Target, an Rv3235 family protein from Sinomonas: MPIASPTPRRLHAVGSDNERKWIAQLAGRITGAALEVLGGHRPVQQLAAWMPRDLLAALQLRASLSRKDTPGAAPELALIHRATTVLSSRATMIRPGIYEACAVASDQLRSRAVAMRLEYSRDSGWRVTALEIG

Starting nanobody, numbered sequentially along the chain: EVQLQASGGGLVQAGGSLRLSCAASGSDYMIVQMAWYRQSPGKERELVAKSFRFYTDYADSVKGRFTISNDAAKNTVDLQMNSLKPEDTAVYYCNARLLPSKTSDLALYSVWGQGTQVTVSS

The two are predicted to dock like this:
Amino acid sequence: MPIASPTPRRLHAVGSDNERKWIAQLAGRITGAALEVLGGHRPVQQLAAWMPRDLLAALQLRASLSRKDTPGAAPELALIHRATTVLSSRATMIRPGIYEACAVASDQLRSRAVAMRLEYSRDSGWRVTALEIG
Amino acid sequence: EVQLQASGGGLVQAGGSLRLSCAASGSDYMIVQMAWYRQSPGKERELVAKSFRFYTDYADSVKGRFTISNDAAKNTVDLQMNSLKPEDTAVYYCNARLLPSKTSDLALYSVWGQGTQVTVSS
């Protein structure tokens, strides 16, 4: 007869340092890509593995409203600064399968902070469920 | 690139146990999920169990009998199969979903190991 749970899979399962670092790294990569979408340098569909349709639509709308003449550098200058650099990222477990993360990224013209919530689901794996761009 | 090596299959009597192991090797990736699938002749490959760290999920047909576990030190995912039934007879495959380490690439893709035969006799 099995005992209720054979054993916890980890003796220190909540917020393991390796998982937290993995999530922080993922959040940084998603942040960089999201900022490139806002800058007009990445199609939003490249984030589809990580974001549900409503977040993709919201990000695309924001990118469309961020005309290249208003918030950012000229297209030719933006080409020079196309790659974003993640300056920092951190993640905090809220509970098993749910993290809140923050990352800062730079396109050499300015730095921006992005906060997100990442949740693990049976069907999709890790997904962004909330995104705020500063 | 990433390679998966599955092992541990064999012939076992009904009611018996087997332990499958899947070792991942290679570089330039982040593993997003590891899983075991199985395929019986004439049927589509079906999910048996999946895991990332302490998150696990199982097909209904194996709950309570199979346990997926991670060994972070060995970089393996194992499938402990207890109370085996003839219906569990299949080729078992391990699978990983991967994110390349290159920061500009956010696509996910799958890598499959070789199959290992599990045969459960009456």

All structures and binding effects described here were computed, not measured.

## Design 1: L99H

With L99H in CDR3, predicted binding was much weaker, and the starting sequence remained the parent. Leu99 had packed against target Arg29 and Trp50, whereas the mutant could not be placed confidently. A polar imidazole was probably a poor substitute for an aliphatic group against the indole and the arginine's hydrocarbon stem.

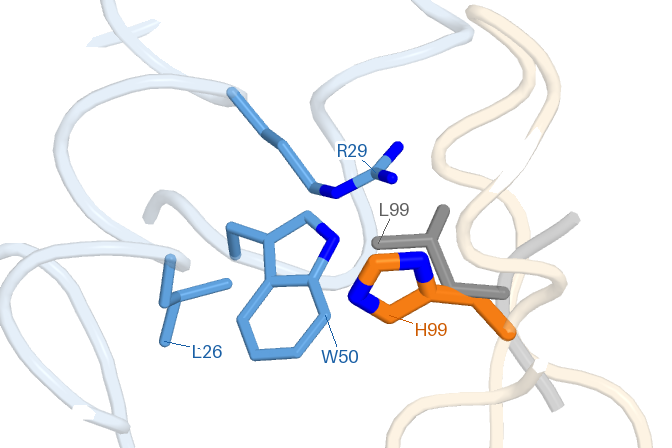
L99H beside target Leu26, Arg29 and Trp50, with the old side chain gray, the new one orange and target residues blue. Dashes in these pictures mark polar contacts in a single prediction; some don't hold up in repeat predictions, and the text doesn't count them.

## Design 2: R53Q+L99Q

R53Q+L99Q was inferior by the score and gave no reliable pose. Arg53, in CDR2, had only brushed target Arg9, Asn18, Glu19 and Trp22. A second polar replacement of Leu99 was consistent with a nonpolar preference there, although either mutation could have been responsible.

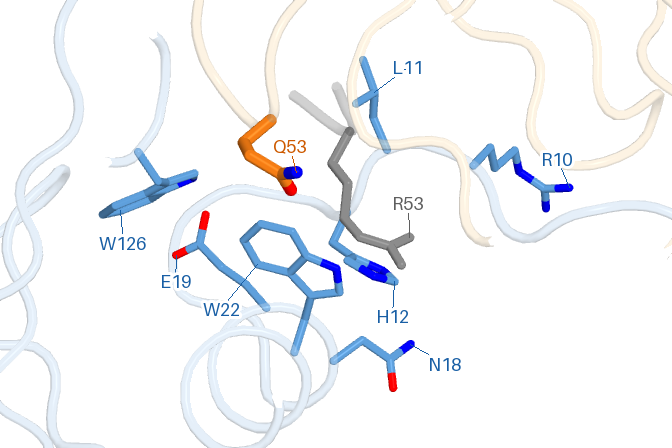
R53Q with nearby target residues, including Asn18, Glu19 and Trp22.

## Design 3: D57H

D57H, in CDR2, strengthened predicted binding and became the parent sequence. Asp57 had both packed against target Arg122 and formed a salt bridge with it; histidine kept only the packing. The pose shifted, and the binder's Leu106 gained contact with target Ile30. The altered fit may have outweighed the lost ion pair.

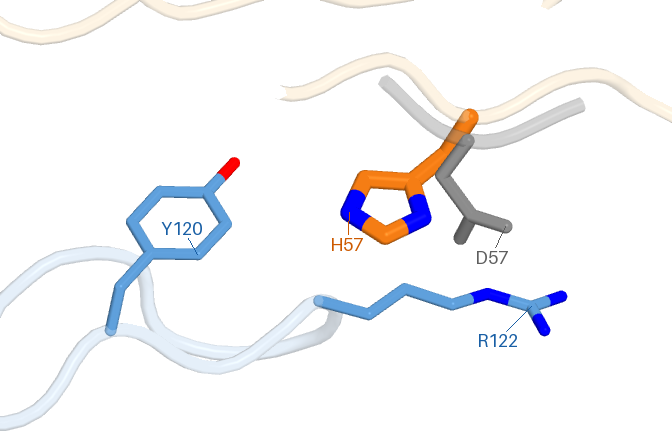
D57H beside target Tyr120 and Arg122.

## Design 4: R53G

R53G was far inferior to the new parent by the score. Arg53 had by now been resting on target Asn18 and Glu19, and glycine made no lasting contact. As the binder moved, its Phe52 left target Trp22 for Tyr120, Ser124 and Gly125. Losing a long, positive side chain near Glu19 may have unsettled CDR2 in this context.

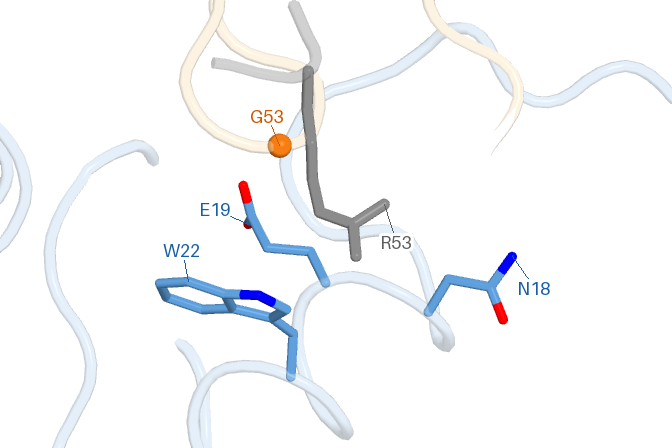
R53G beside target Asn18, Glu19 and Trp22.

## Design 5: T56N+L106E

Predicted binding was weaker for T56N+L106E. In CDR3, Leu106 had packed against target Arg29, Ile30, Ala33, Leu47 and Trp50, with a backbone hydrogen bond to Trp50. Glutamate merely grazed target Arg42 and Gln46, and the shifted pose also drew the binder's Phe52 off Trp22 and Trp126. Position 56, in CDR2, made little contact before or after. A charge in a largely hydrophobic pocket was the likelier cause, though it was not tested alone.

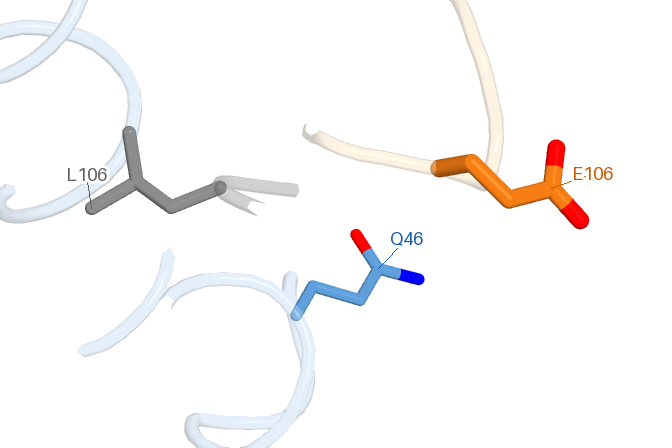
L106E near target Gln46, with the old binder laid onto the new pose.

## Design 6: V32L+S104A

The pair V32L+S104A left predicted binding much weaker, with no dependable pose. Val32, in CDR1, had packed against target Trp50, and Ser104, in CDR3, had formed a backbone hydrogen bond with target Arg42. Leucine may have crowded the indole, or losing the serine hydroxyl may have altered the loop; the effects could not be separated.

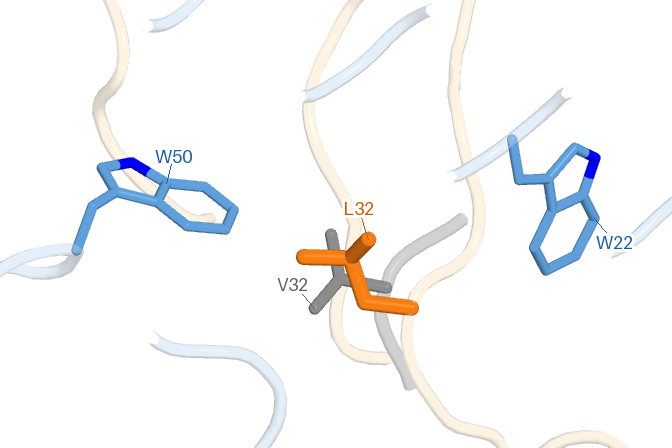
V32L beside target Trp22 and Trp50.

## Design 7: R53G+F54K

R53G+F54K, both in CDR2, was superior by the score and became the parent sequence, retaining His57. Arg53 had packed against target Asn18 and Glu19, and Phe54 against Ala13 and Val14. Gly53 now only skimmed Val14, while Lys54 lay loosely by Ser16, Glu19 and Met93. In the shifted pose, the binder's Phe52 gained target Tyr120 and Gly125 and its Lys102 gained a backbone hydrogen bond to Arg29, although Met30 and Leu106 lost some packing.

Comparison with design 4 showed that F54K made the difference when Gly53 was present. Lysine may have restored a positive charge near target Glu19, though no salt bridge was seen.

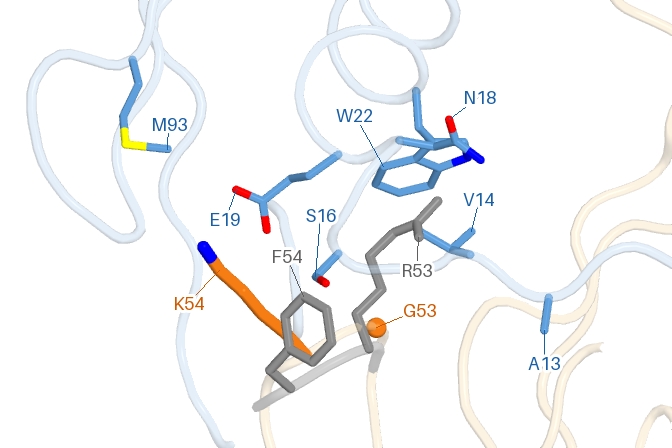
R53G+F54K with target residues including Ala13, Val14, Ser16, Glu19 and Met93.

## Design 8: K102N+T103S

K102N+T103S, in CDR3, gave weaker predicted binding than the new parent. Asn102 lacked the backbone hydrogen bond that Lys102 had made to target Arg29. Ser103 kept its own bond to that arginine but lost the threonine's packing, plausibly for want of a methyl group. Packing gained elsewhere in the shifted pose did not compensate.

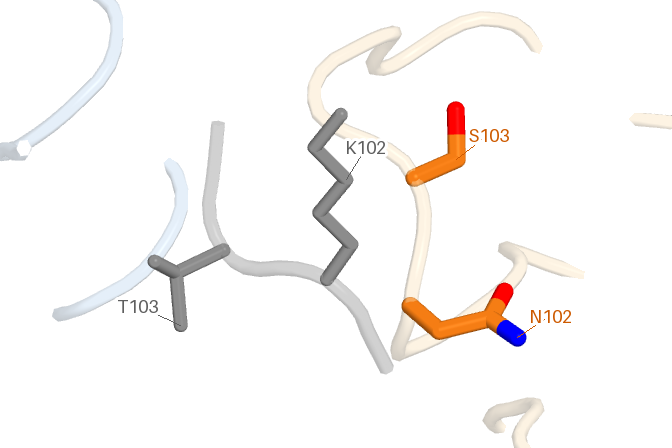
K102N+T103S, with the old binder laid onto the new pose.

## Design 9: K54G

By the score, K54G was far inferior. Lysine's light contacts with target Ser16, Glu19 and Met93 gave way to equally light ones with His12 and Val14. The binder shifted: its Tyr55 lost both its hydrogen bond and its packing with target Glu19, and its Lys102 lost the bond to Arg29. Lys54 may therefore have helped position the loop, which two consecutive glycines could have left too flexible.

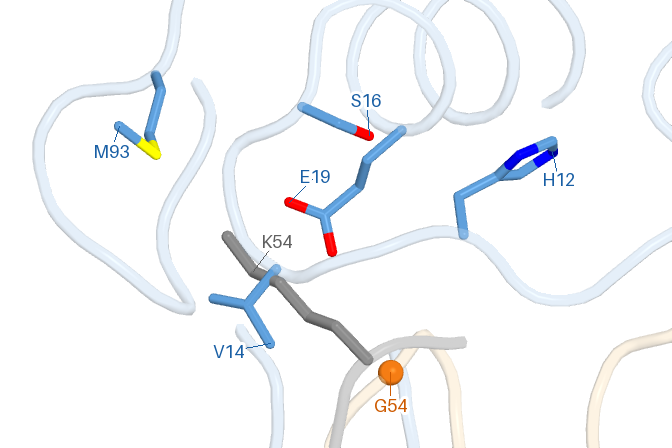
K54G among target His12, Val14, Ser16, Glu19 and Met93.

## Design 10: K102N

K102N alone also weakened predicted binding. The backbone hydrogen bond from position 102 to target Arg29 again disappeared, and the binder's Thr103 and Leu106 lost packing on Arg29 and Ile30, respectively. New contacts, including a hydrogen bond from His57 to target Arg122, did not make up for this. K102N could thus have accounted for design 8 without T103S.

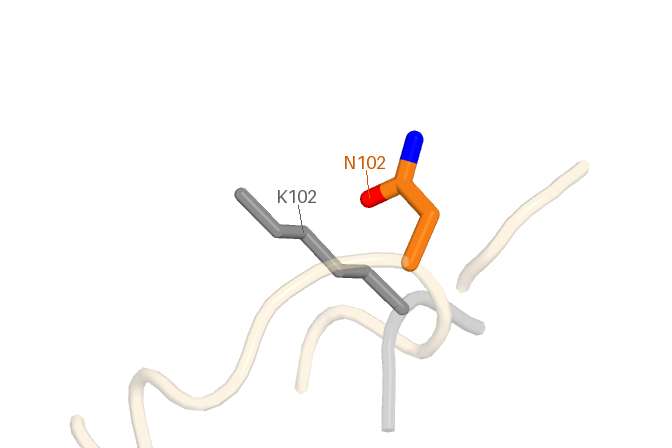
Close-up of the K102N mutation.

## Design 11: Y55F+L108F

Y55F+L108F proved far inferior by the score, and its pose was uncertain. Tyr55, in CDR2, had hydrogen-bonded to target Glu19 and packed against Glu19, Tyr120 and Trp126. Leu108, in CDR3, had rested on target Ala49 and Trp50. Removing the hydroxyl and forcing a ring into the leucine's place were both plausible causes.

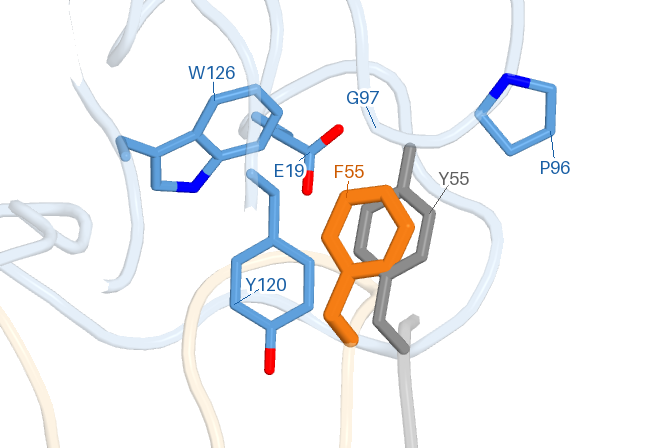
Y55F with target residues including Glu19, Tyr120 and Trp126.

## Design 12: T103Y+L108M

Much weaker binding was predicted for T103Y+L108M. Tyr103 kept the backbone hydrogen bond to target Arg29 but not the packing against it, while Met108 held target Trp50 and lost Ala49. Compact, branched side chains may have fitted these sites better, but neither mutation was examined separately.

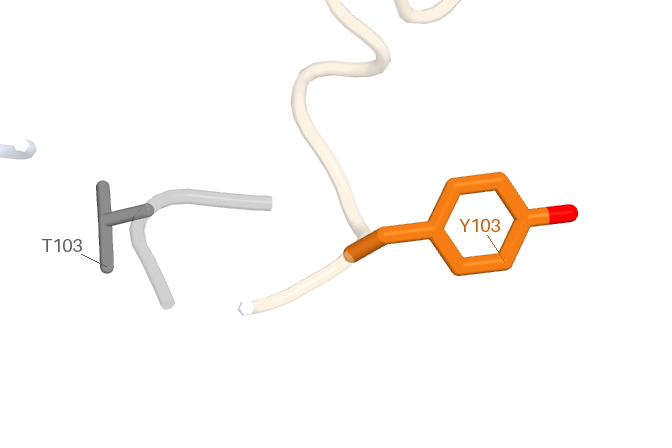
T103Y, with the old binder laid onto the new pose.

## Design 13: Y55S+L106I

With Y55S+L106I, the design was far inferior by the score and could not be positioned with confidence. Serine had neither the ring that had met target Tyr120 and Trp126 nor tyrosine's reach toward Glu19. Isoleucine preserved hydrophobicity but branched closer to the backbone, where Leu106 had bonded to target Trp50. Either change could have disturbed the interface.

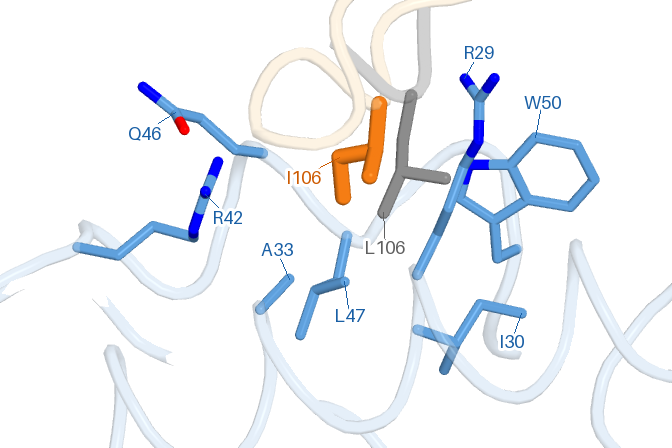
L106I with target residues including Arg29, Ile30, Leu47 and Trp50.

## Design 14: K102D

K102D made predicted binding much weaker, although the backbone hydrogen bond to target Arg29 survived. The contacts did not explain this result. An acid might have seemed suited to a neighboring arginine, but Asp102 formed no salt bridge with it.

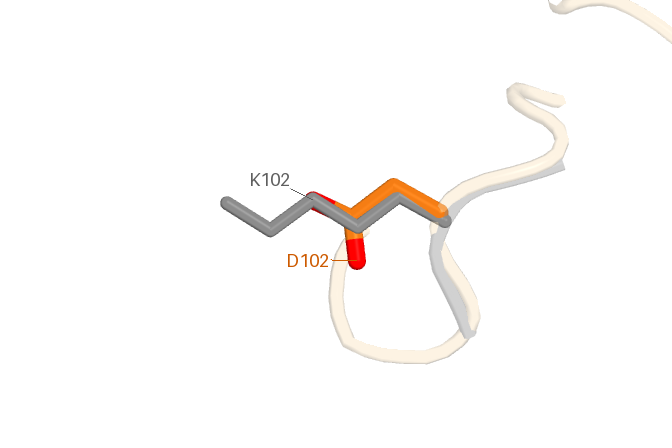
Close-up of the K102D mutation.

## Design 15: G53L+L106F

G53L+L106F was inferior by the score. Leu53 packed against target Glu19, and Phe106 added Ala33, Gln46 and Leu47 to the leucine's packing partners but lost the backbone hydrogen bond to Trp50. The pose shifted, improving CDR1 contact while undoing the Phe52 and Lys102 gains of design 7. The added bulk may have displaced the binder from a better fit.

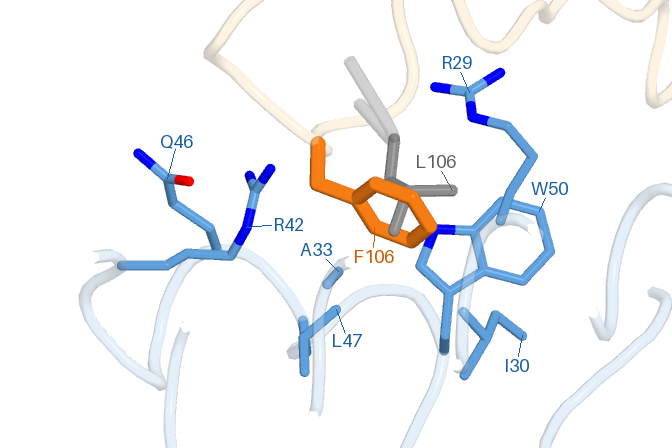
L106F with target residues including Arg29, Ile30, Ala33, Gln46, Leu47 and Trp50.

## The best design and its interface

Design 7, carrying R53G+F54K+D57H, was the best overall: EVQLQASGGGLVQAGGSLRLSCAASGSDYMIVQMAWYRQSPGKERELVAKSFGKYTHYADSVKGRFTISNDAAKNTVDLQMNSLKPEDTAVYYCNARLLPSKTSDLALYSVWGQGTQVTVSS

Its predicted binding was much stronger than that of the starting nanobody, and its interface was modelled with moderate confidence.

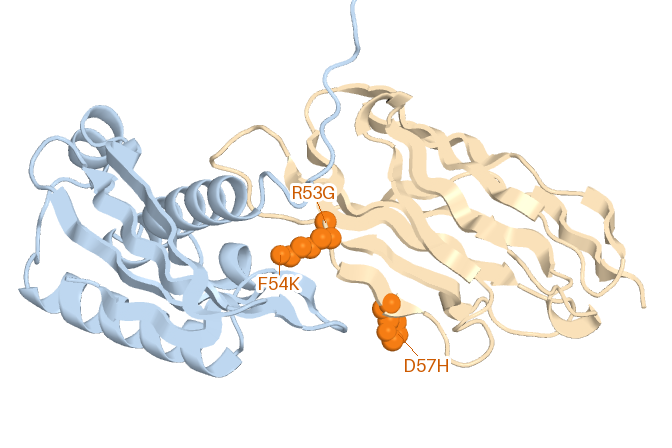
The final complex, with the target pale blue, the binder pale orange and side chains that differ from the start as orange spheres.

Two patches carried most of the interface. On the first, the predictions favored aromatic CDR2 residues: Phe52 against target Trp22, Tyr120 and Trp126, and Tyr55 with its hydroxyl available to Glu19. The binder's Met30 and Val32 also covered Trp22. Histidine was preferred to aspartate at position 57 beside target Arg122, and Gly53 was favored only together with Lys54.

On the second patch, around target Arg29 and Trp50, the predictions favored leucines at binder positions 99, 106 and 108, although the last two were only varied alongside other mutations. They also favored keeping Lys102 and the CDR3 backbone hydrogen bonds to target Arg29, Arg42 and Trp50. They argued against polar or bulkier replacements for those leucines, asparagine or aspartate at 102, removal of Tyr55, and glycines at both 53 and 54.